The target is ribonuclease P/MRP protein subunit POP5 from Mesangiospermae.

Target sequence: MVGFKNRYMIMEVFLDPNRDLAVDDPIIITQFNVSKAIKDSILVNFGECGLASSFGSFQVKYVNPITKLCIIRASREEYQKVWSAITMVKSIGHCPVLFNLLDLSGSIRACRNAALKCDKAKFEQYKLVVGDRLTDDINNQMQNCLERIKILEH

Starting binder sequence: QESLILAQVATALKLFGPKKAAEYIRIMLRFLRKYPYFSSEEAKRRVIRKLEEALREVEELLEEEQ

Predicted starting complex, target first:
Amino acid sequence: MVGFKNRYMIMEVFLDPNRDLAVDDPIIITQFNVSKAIKDSILVNFGECGLASSFGSFQVKYVNPITKLCIIRASREEYQKVWSAITMVKSIGHCPVLFNLLDLSGSIRACRNAALKCDKAKFEQYKLVVGDRLTDDINNQMQNCLERIKILEH
Amino acid sequence: QESLILAQVATALKLFGPKKAAEYIRIMLRFLRKYPYFSSEEAKRRVIRKLEEALREVEELLEEEQ
């Protein structure tokens, strides 16, 4: 019943391609930072009335700091506003970013299945780019992220 | 994949109008031309071509609004 009134957006985040990510760079793609960026974008693009009507109607359910995959839940009635606000986010933590929608579903089960597929595919590409720099710590973090997807609830 | 990209542009055009939609497309092109994680160069070229076509269409709408 709750799932019939929700939309789950699987988003990927691109960071500025000219920015060399050093080993010591802070993690900027977090659940808190993404949620704040969306809220701020709603305010800028739709005003205080638009933010009030969408308040509590969206939630960042998942953020993978390795693959930069995010899952955002919004109500069926507000998801287009939330989606448009996400696409208008230009930066997080002074880093230029671009959000791109990979999947849209109406159920948490479909969302979990799609997100697992996306994150596994993105991690394979990540491994190709980093090559020998891939550590056991990163592999363990990625496994933990995949387990978090499997237990996502409404 | 390519259909979701066009849907995002269409949504931006519907909700924000052609000026902001064109800005959005230009930002997408800036990031995607340099994105290293495309599955193939052919996939990259297809996405870039679709976005360039969308930008031309949106820019024509801006000219008609004037």
């Amino acid at each position: 019943m709750v799932g019939f009134k929700n939309r789950y957006m699987i988003m990927e985040v691109f960071l500025d391609p000219n920015r060399d990510l050093a080993v010591d760079d802070p993690i900027i793609i977090t659940q808190f930072n993404v949620s704040k960026a969306i809220k701020d974008s709603i305010l800028v693009n739709f005003g205080e009335c638009g933010l009030a009507s969408s308040f509590g109607s969206f939630q960042v359910k998942y953020v993978n700091p390795i693959t930069k995959l995010c899952i955002i839940r919004a109500s069926r009635e507000e998801y287009q506003k939330v989606w448009s606000a996400i696409t208008m986010v230009k930066s997080i933590g002074h880093c230029p970013v671009l959000f791109n929608l990979l999947d849209l579903s109406g159920s948490i089960r479909a969302c979990r299945n799609a997100a697992l597929k996306c994150d596994k595919a993105k991690f394979e590409q990540y491994k190709l780019v980093v090559g020998d720099r891939l550590t056991d710590d990163i592999n363990n973090q990625m496994q933990n992220c995949l387990e978090r997807i499997k237990i996502l609830e409404h | 994949q390519e259909s979701l990209i066009l849907a995002q542009v269409a949504t931006a055009l519907k909700l924000f109008g052609p000026k902001k939609a064109a800005e959005y497309i230009r930002i997408m092109l800036r990031f995607l031309r340099k994105y290293p994680y495309f599955s193939s160069e052919e996939a990259k070229r297809r996405v870039i071509r679709k976005l360039e076509e969308a930008l031309r269409e949106v820019e024509e709408l801006l000219e008609e609004e004037q």

All structures and outcomes described here are computed by a predictive model, not measured, and real binding may differ.

The first candidate carries Q8L in helix 1 of the binder and is disfavored by the calculation relative to the starting design, which remains the incumbent. A polar amide gives way to a hydrophobic side chain, but neither version docks reliably, so contacts cannot explain the difference.

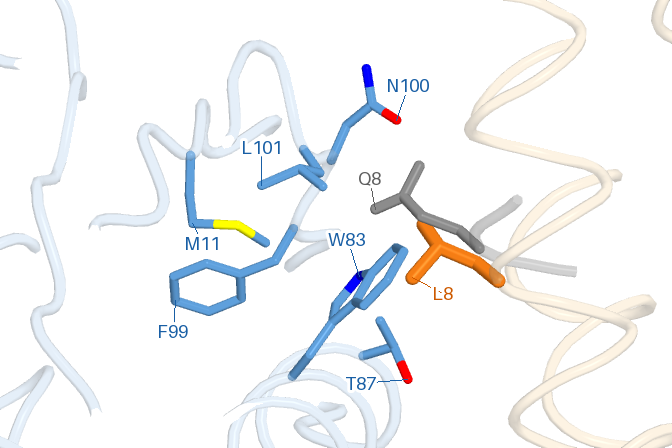
The binder's Q8L site near target W83, T87 and L101, with the old side chain in gray, the new one in orange and target residues in blue. Here and below, any dashes link polar atoms that lie close in one sampled model; the discussion ignores those that don't recur across predictions.

Combining A7P in helix 1 with Y24F and L32A in helix 2 is predicted to be deleterious. Again there is no dependable pose to interpret. Proline tends to disrupt helices and may do so here, but its effect cannot be separated from the loss of a hydroxyl at position 24 or of bulk at 32.

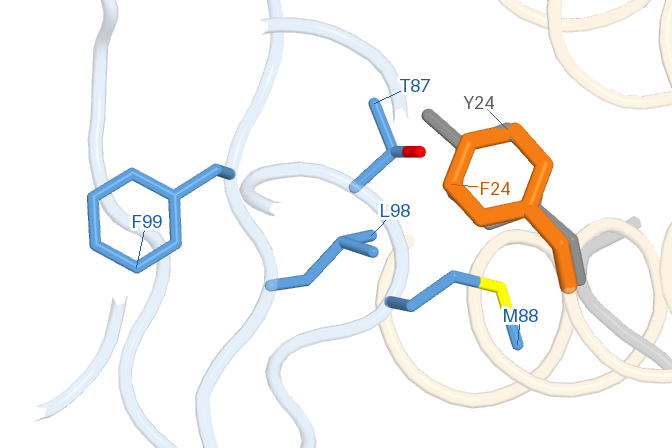
Y24F with target T87, M88, L98 and F99.

E23A, in helix 2, is predicted to be neutral. Removing the negative charge leaves the placement of the binder as uncertain as before, and the starting design is kept.

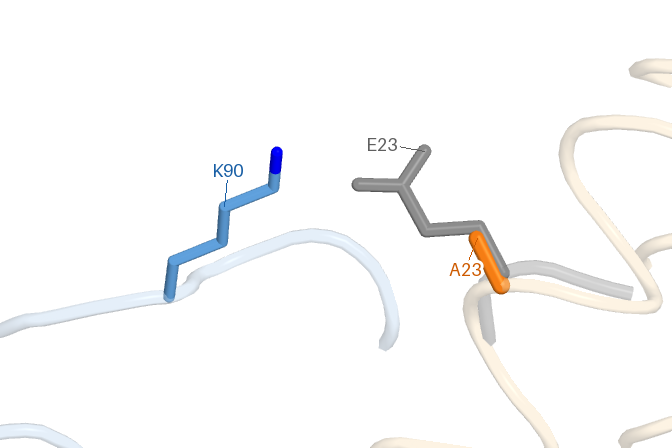
E23A with target K90.

With Y24Q and L32Y together in helix 2, the modelled interface improves, and this candidate becomes the incumbent. A credible pose now emerges. Binder Q24 hydrogen-bonds to the backbone of target T87 and lies against M88, while binder Y32 rests on target F14 and L98 and hydrogen-bonds to N100. Each new side chain pairs nonpolar contact with a directional polar bond, which may help fix the helix in one orientation. Neither replacement can be credited alone.

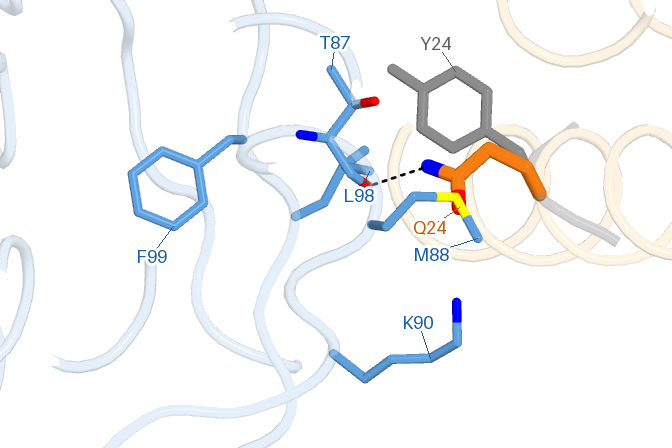
Y24Q with target T87, M88, K90 and L98.

The next candidate introduces L4M in helix 1 and F31M in helix 2, and predicted binding is weaker. In the incumbent, binder L4 touches target L101, and the ring of binder F31 spreads across target F14, D16, P96, V97 and L98. With two flexible methionines in their place the pose becomes unreliable, and both replacements are dropped.

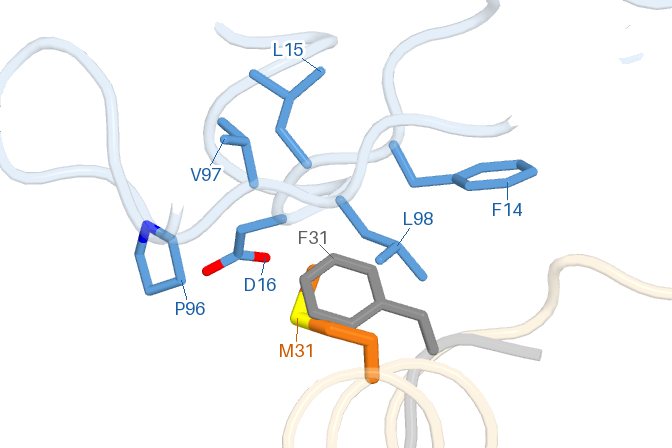
F31M with target F14, D16, P96, V97 and L98.

F16N in helix 1, together with F31I, is predicted to destabilize the complex severely. Binder F16 had covered target N45, F46, S84 and M88, a largely helical patch distinct from the surface beneath F31. Asparagine is small and polar, and isoleucine lacks a flat face, so the failure to dock convincingly may reflect the loss of two aromatic anchors at once. Their separate shares are unknown.

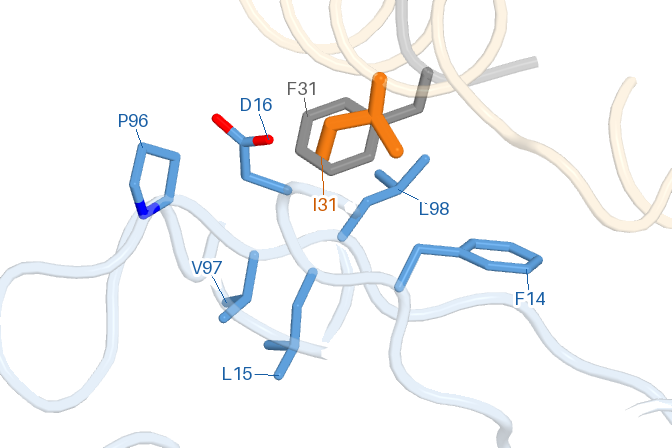
F31I with target F14, D16, P96, V97 and L98.

The modelled interface deteriorates when I27L and M28F in helix 2 are combined with Y37M in the following loop. Originally, binder I27 leans on target K90, M28 grazes target L98, and Y37 meets target F14. All the new side chains are hydrophobic, yet no reliable pose survives. Shape may therefore matter along this face, although the responsible replacement cannot be identified.

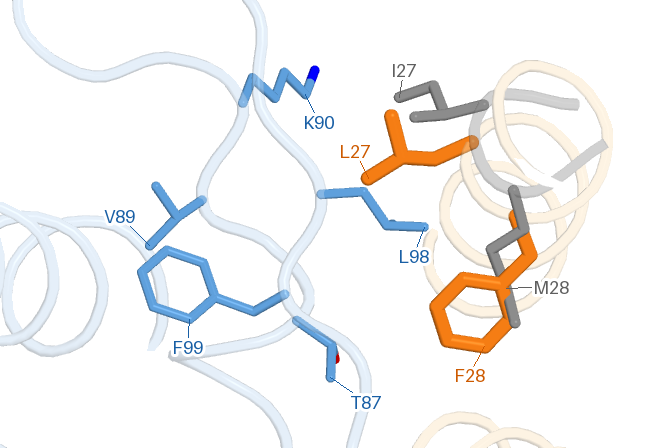
I27L and M28F with target T87, K90 and L98.

Q8T, K34G and Y37F together leave predicted binding essentially unchanged, and the incumbent stays. The shorter binder T8 keeps contact with target T87 but not W83. Glycine at 34, in helix 2, gives up the lysine's hydrogen bond to target N18 and most of its contact with P17, while the ring at 37 shifts from target F14 to Q125. Binder Q24 gains a hydrogen bond to target K90, so gains and losses may cancel.

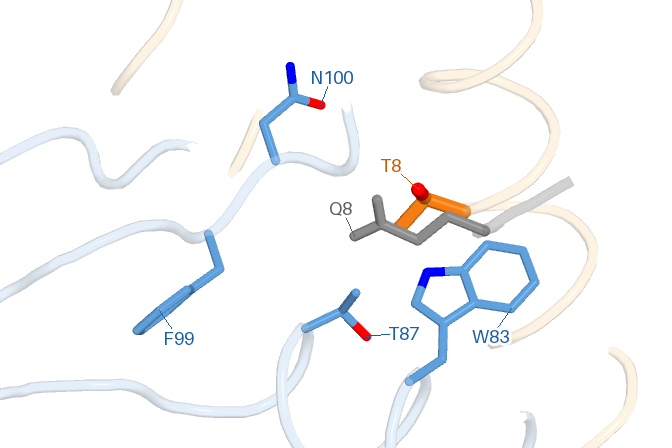
Q8T with target W83, T87, F99 and N100.

F31M on its own is disfavored by the calculation and is discarded. This replacement is sufficient to make the pose uncertain, with no change at binder position 4. Methionine is hydrophobic, but it presumably cannot reproduce the broad, rigid surface that phenylalanine offers to target F14, D16 and the stretch from P96 to L98.

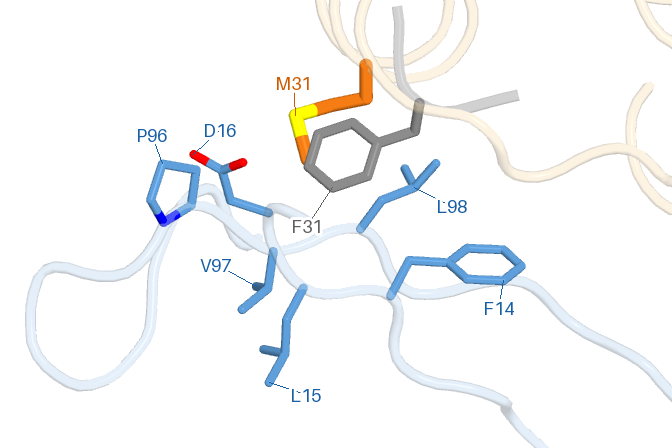
F31M with target F14, L15, D16 and P96 to L98.

A12L, in helix 1, is predicted to stabilize the complex and is carried forward. The alanine had no consistent contact with the target, whereas leucine reaches target S84 and T87. Nearby, binder Q8 gains a hydrogen bond to T87, and binder Q24 adds contact with T87 and a hydrogen bond to target K90. The larger side chain probably fills a gap and helps its neighbors settle against the target helix.

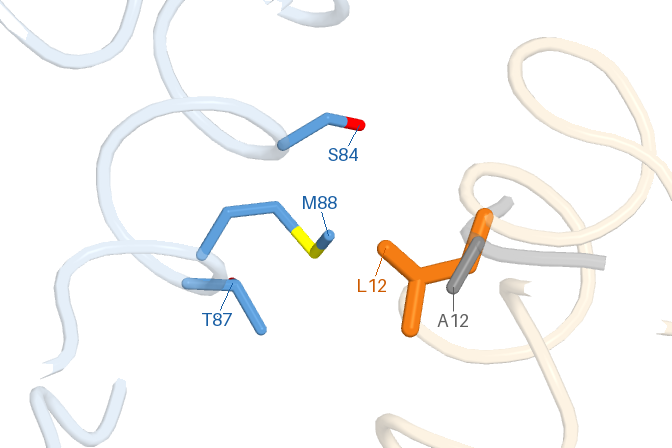
A12L with target S84, T87 and M88.

Predicted binding is stronger with T11L at the adjacent position, and this candidate takes over as the incumbent. Threonine only brushed target Q80, W83 and S84; leucine sits firmly against the same residues. Its longer nonpolar side chain suits the tryptophan ring, and its greater preference for helices may also contribute.

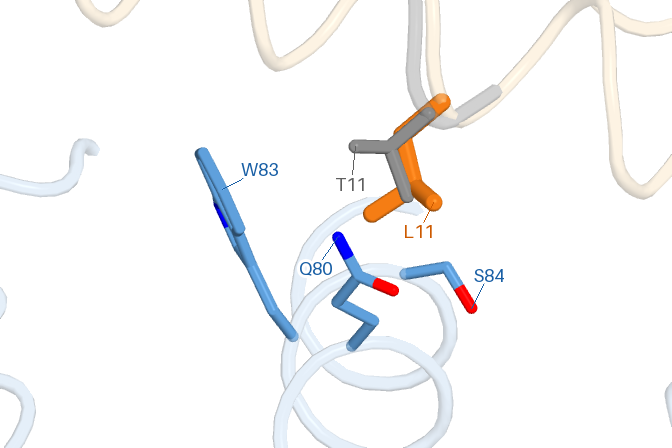
T11L with target Q80, W83 and S84.

The combination of Q8T, L15M and Y37F is favored by the calculation, and all three are retained. In helix 1, binder L15 touched only target F46, but methionine extends to K81 and S84 as well. Binder T8 stays against target T87, without the glutamine's hydrogen bond or its contact with W83, and F37 remains on target F14. Elsewhere, binder L4 reaches target L102 and binder K14 hydrogen-bonds to target Q80. Since Q8T and Y37F belonged to an earlier neutral candidate, the methionine's reach is a plausible source of the gain, but that candidate differed in other ways and L15M is not isolated.

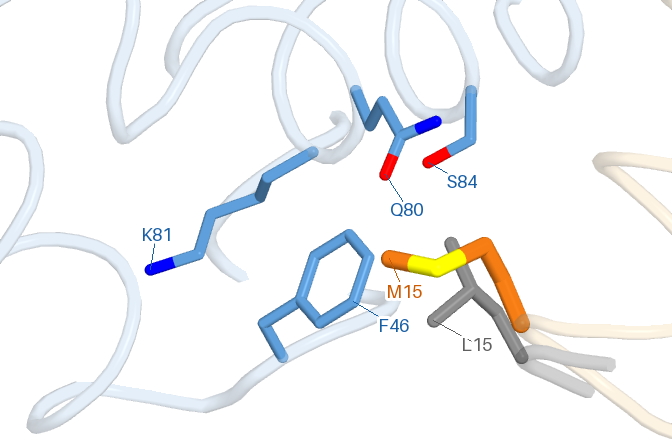
L15M with target F46, Q80, K81 and S84.

R30A and Y32V in helix 2, with F37L in the loop, are predicted to be neutral overall and are not adopted. Alanine forfeits the arginine's salt bridge to target D16. Valine loses the tyrosine's hydrogen bond to target N100 and only skims L98, while leucine preserves the contact with target F14. Binder L12, Q24 and F31 also shed some contact. In possible compensation, binder K20 engages target N45 and M88, and binder P36 meets target P17. Neither the salt bridge nor the tyrosine's hydrogen bond appears indispensable at this stage.

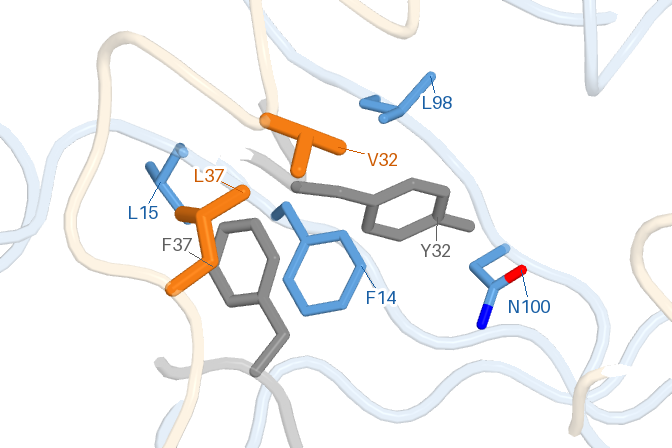
Y32V and F37L with target F14, L15, L98 and N100.

Q1M, at the binder's N-terminus, makes no appreciable difference to predicted binding, so the incumbent stands. Glutamine had no stable partner, and methionine makes only a glancing contact with target N100. Binder T8 gains contact with target W83 and Y35 hydrogen-bonds to target E12, while F37 leaves target F14. A chain end is probably too mobile for added hydrophobicity to count for much.

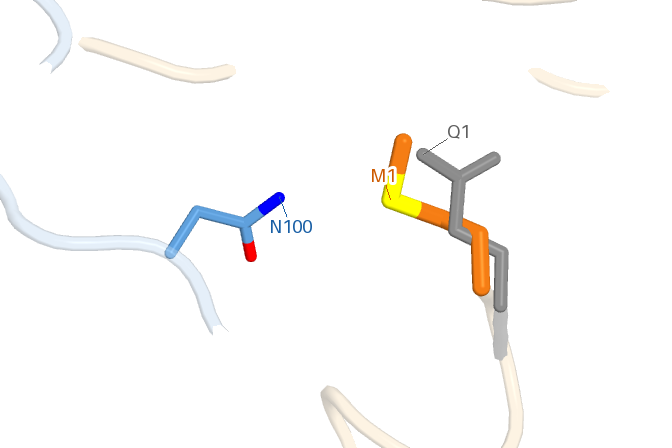
Q1M with target N100.

L11R is predicted to be strongly deleterious and is rejected. Arginine still touches target Q80 and W83 but loses the leucine's contact with S84. The disturbance spreads along helix 1: binder A7 parts from target W83, K14 loses its hydrogen bond to Q80, and M15 leaves K81. A new contact between binder K20 and target M88 does not make up for this. The long, charged side chain probably fits poorly where leucine nestled, displacing its neighbors.

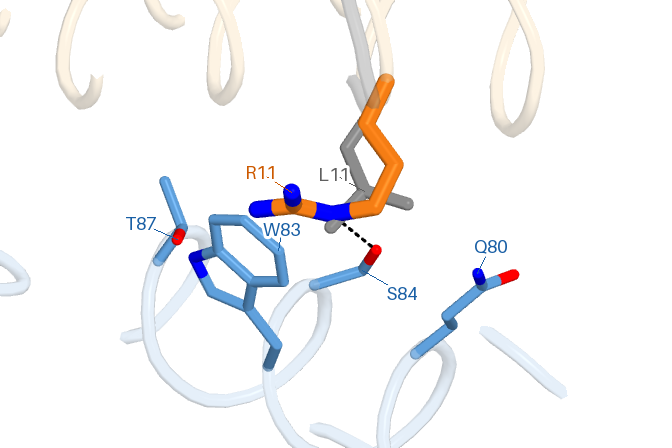
L11R with target Q80, W83, S84 and T87.

With A7K, the modelled interface is about as good as before, and the incumbent is kept. Lysine contacts target W83 just as alanine did, although binder F37 loses touch with target F14. Position 7 may be exposed enough for the lysine's carbon chain to lie along the ring while its charge stays in solvent.

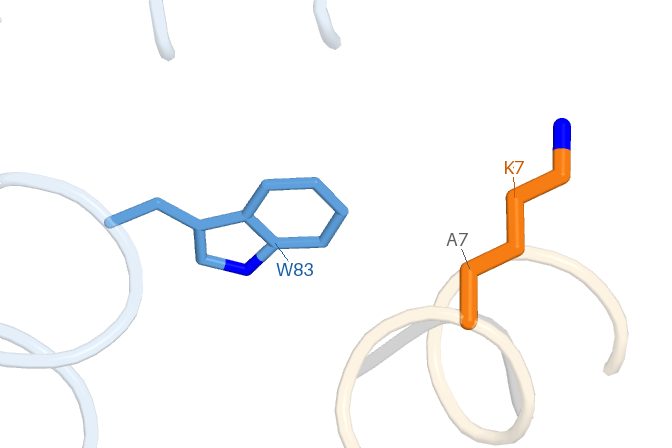
A7K with target W83.

The best design overall is the candidate that introduced L15M. It carries Q8T, T11L, A12L, L15M, Y24Q, L32Y and Y37F, has a confidently modelled interface, and is predicted to bind far more strongly than the starting design.

Final binder sequence: QESLILATVALLLKMFGPKKAAEQIRIMLRFYRKYPFFSSEEAKRRVIRKLEEALREVEELLEEEQ

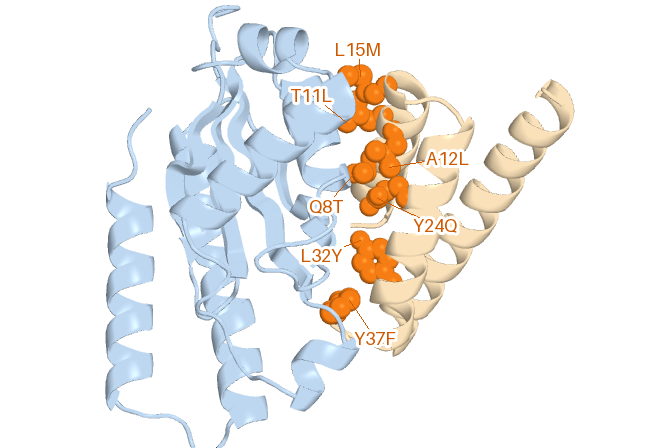
The final complex, with the target in pale blue, the binder in pale orange and side chains that differ from the start as orange spheres.

The predictions favor a binder that covers two neighboring surfaces of POP5. Against the helical surface formed by target F46 and Q80 to M88, they favor leucine at binder positions 11 and 12, each beneficial on its own, alongside M15 and the aromatic F16. Against target F14 to P17 and P96 to L98, they favor phenylalanine at binder position 31. Glutamine at 24, hydrogen-bonded to the target's T87 backbone and to K90, and tyrosine at 32, against target L98 and N100, jointly establish the pose, although the tyrosine later appears replaceable in combination with other changes.

Binder positions 1 and 7 tolerate methionine and lysine respectively, without predicted gain. The calculations argue against arginine at 11 and methionine at 31 and, on the less direct evidence of combined replacements, against giving up both rings at 16 and 31 or reshaping positions 27, 28 and 37 together.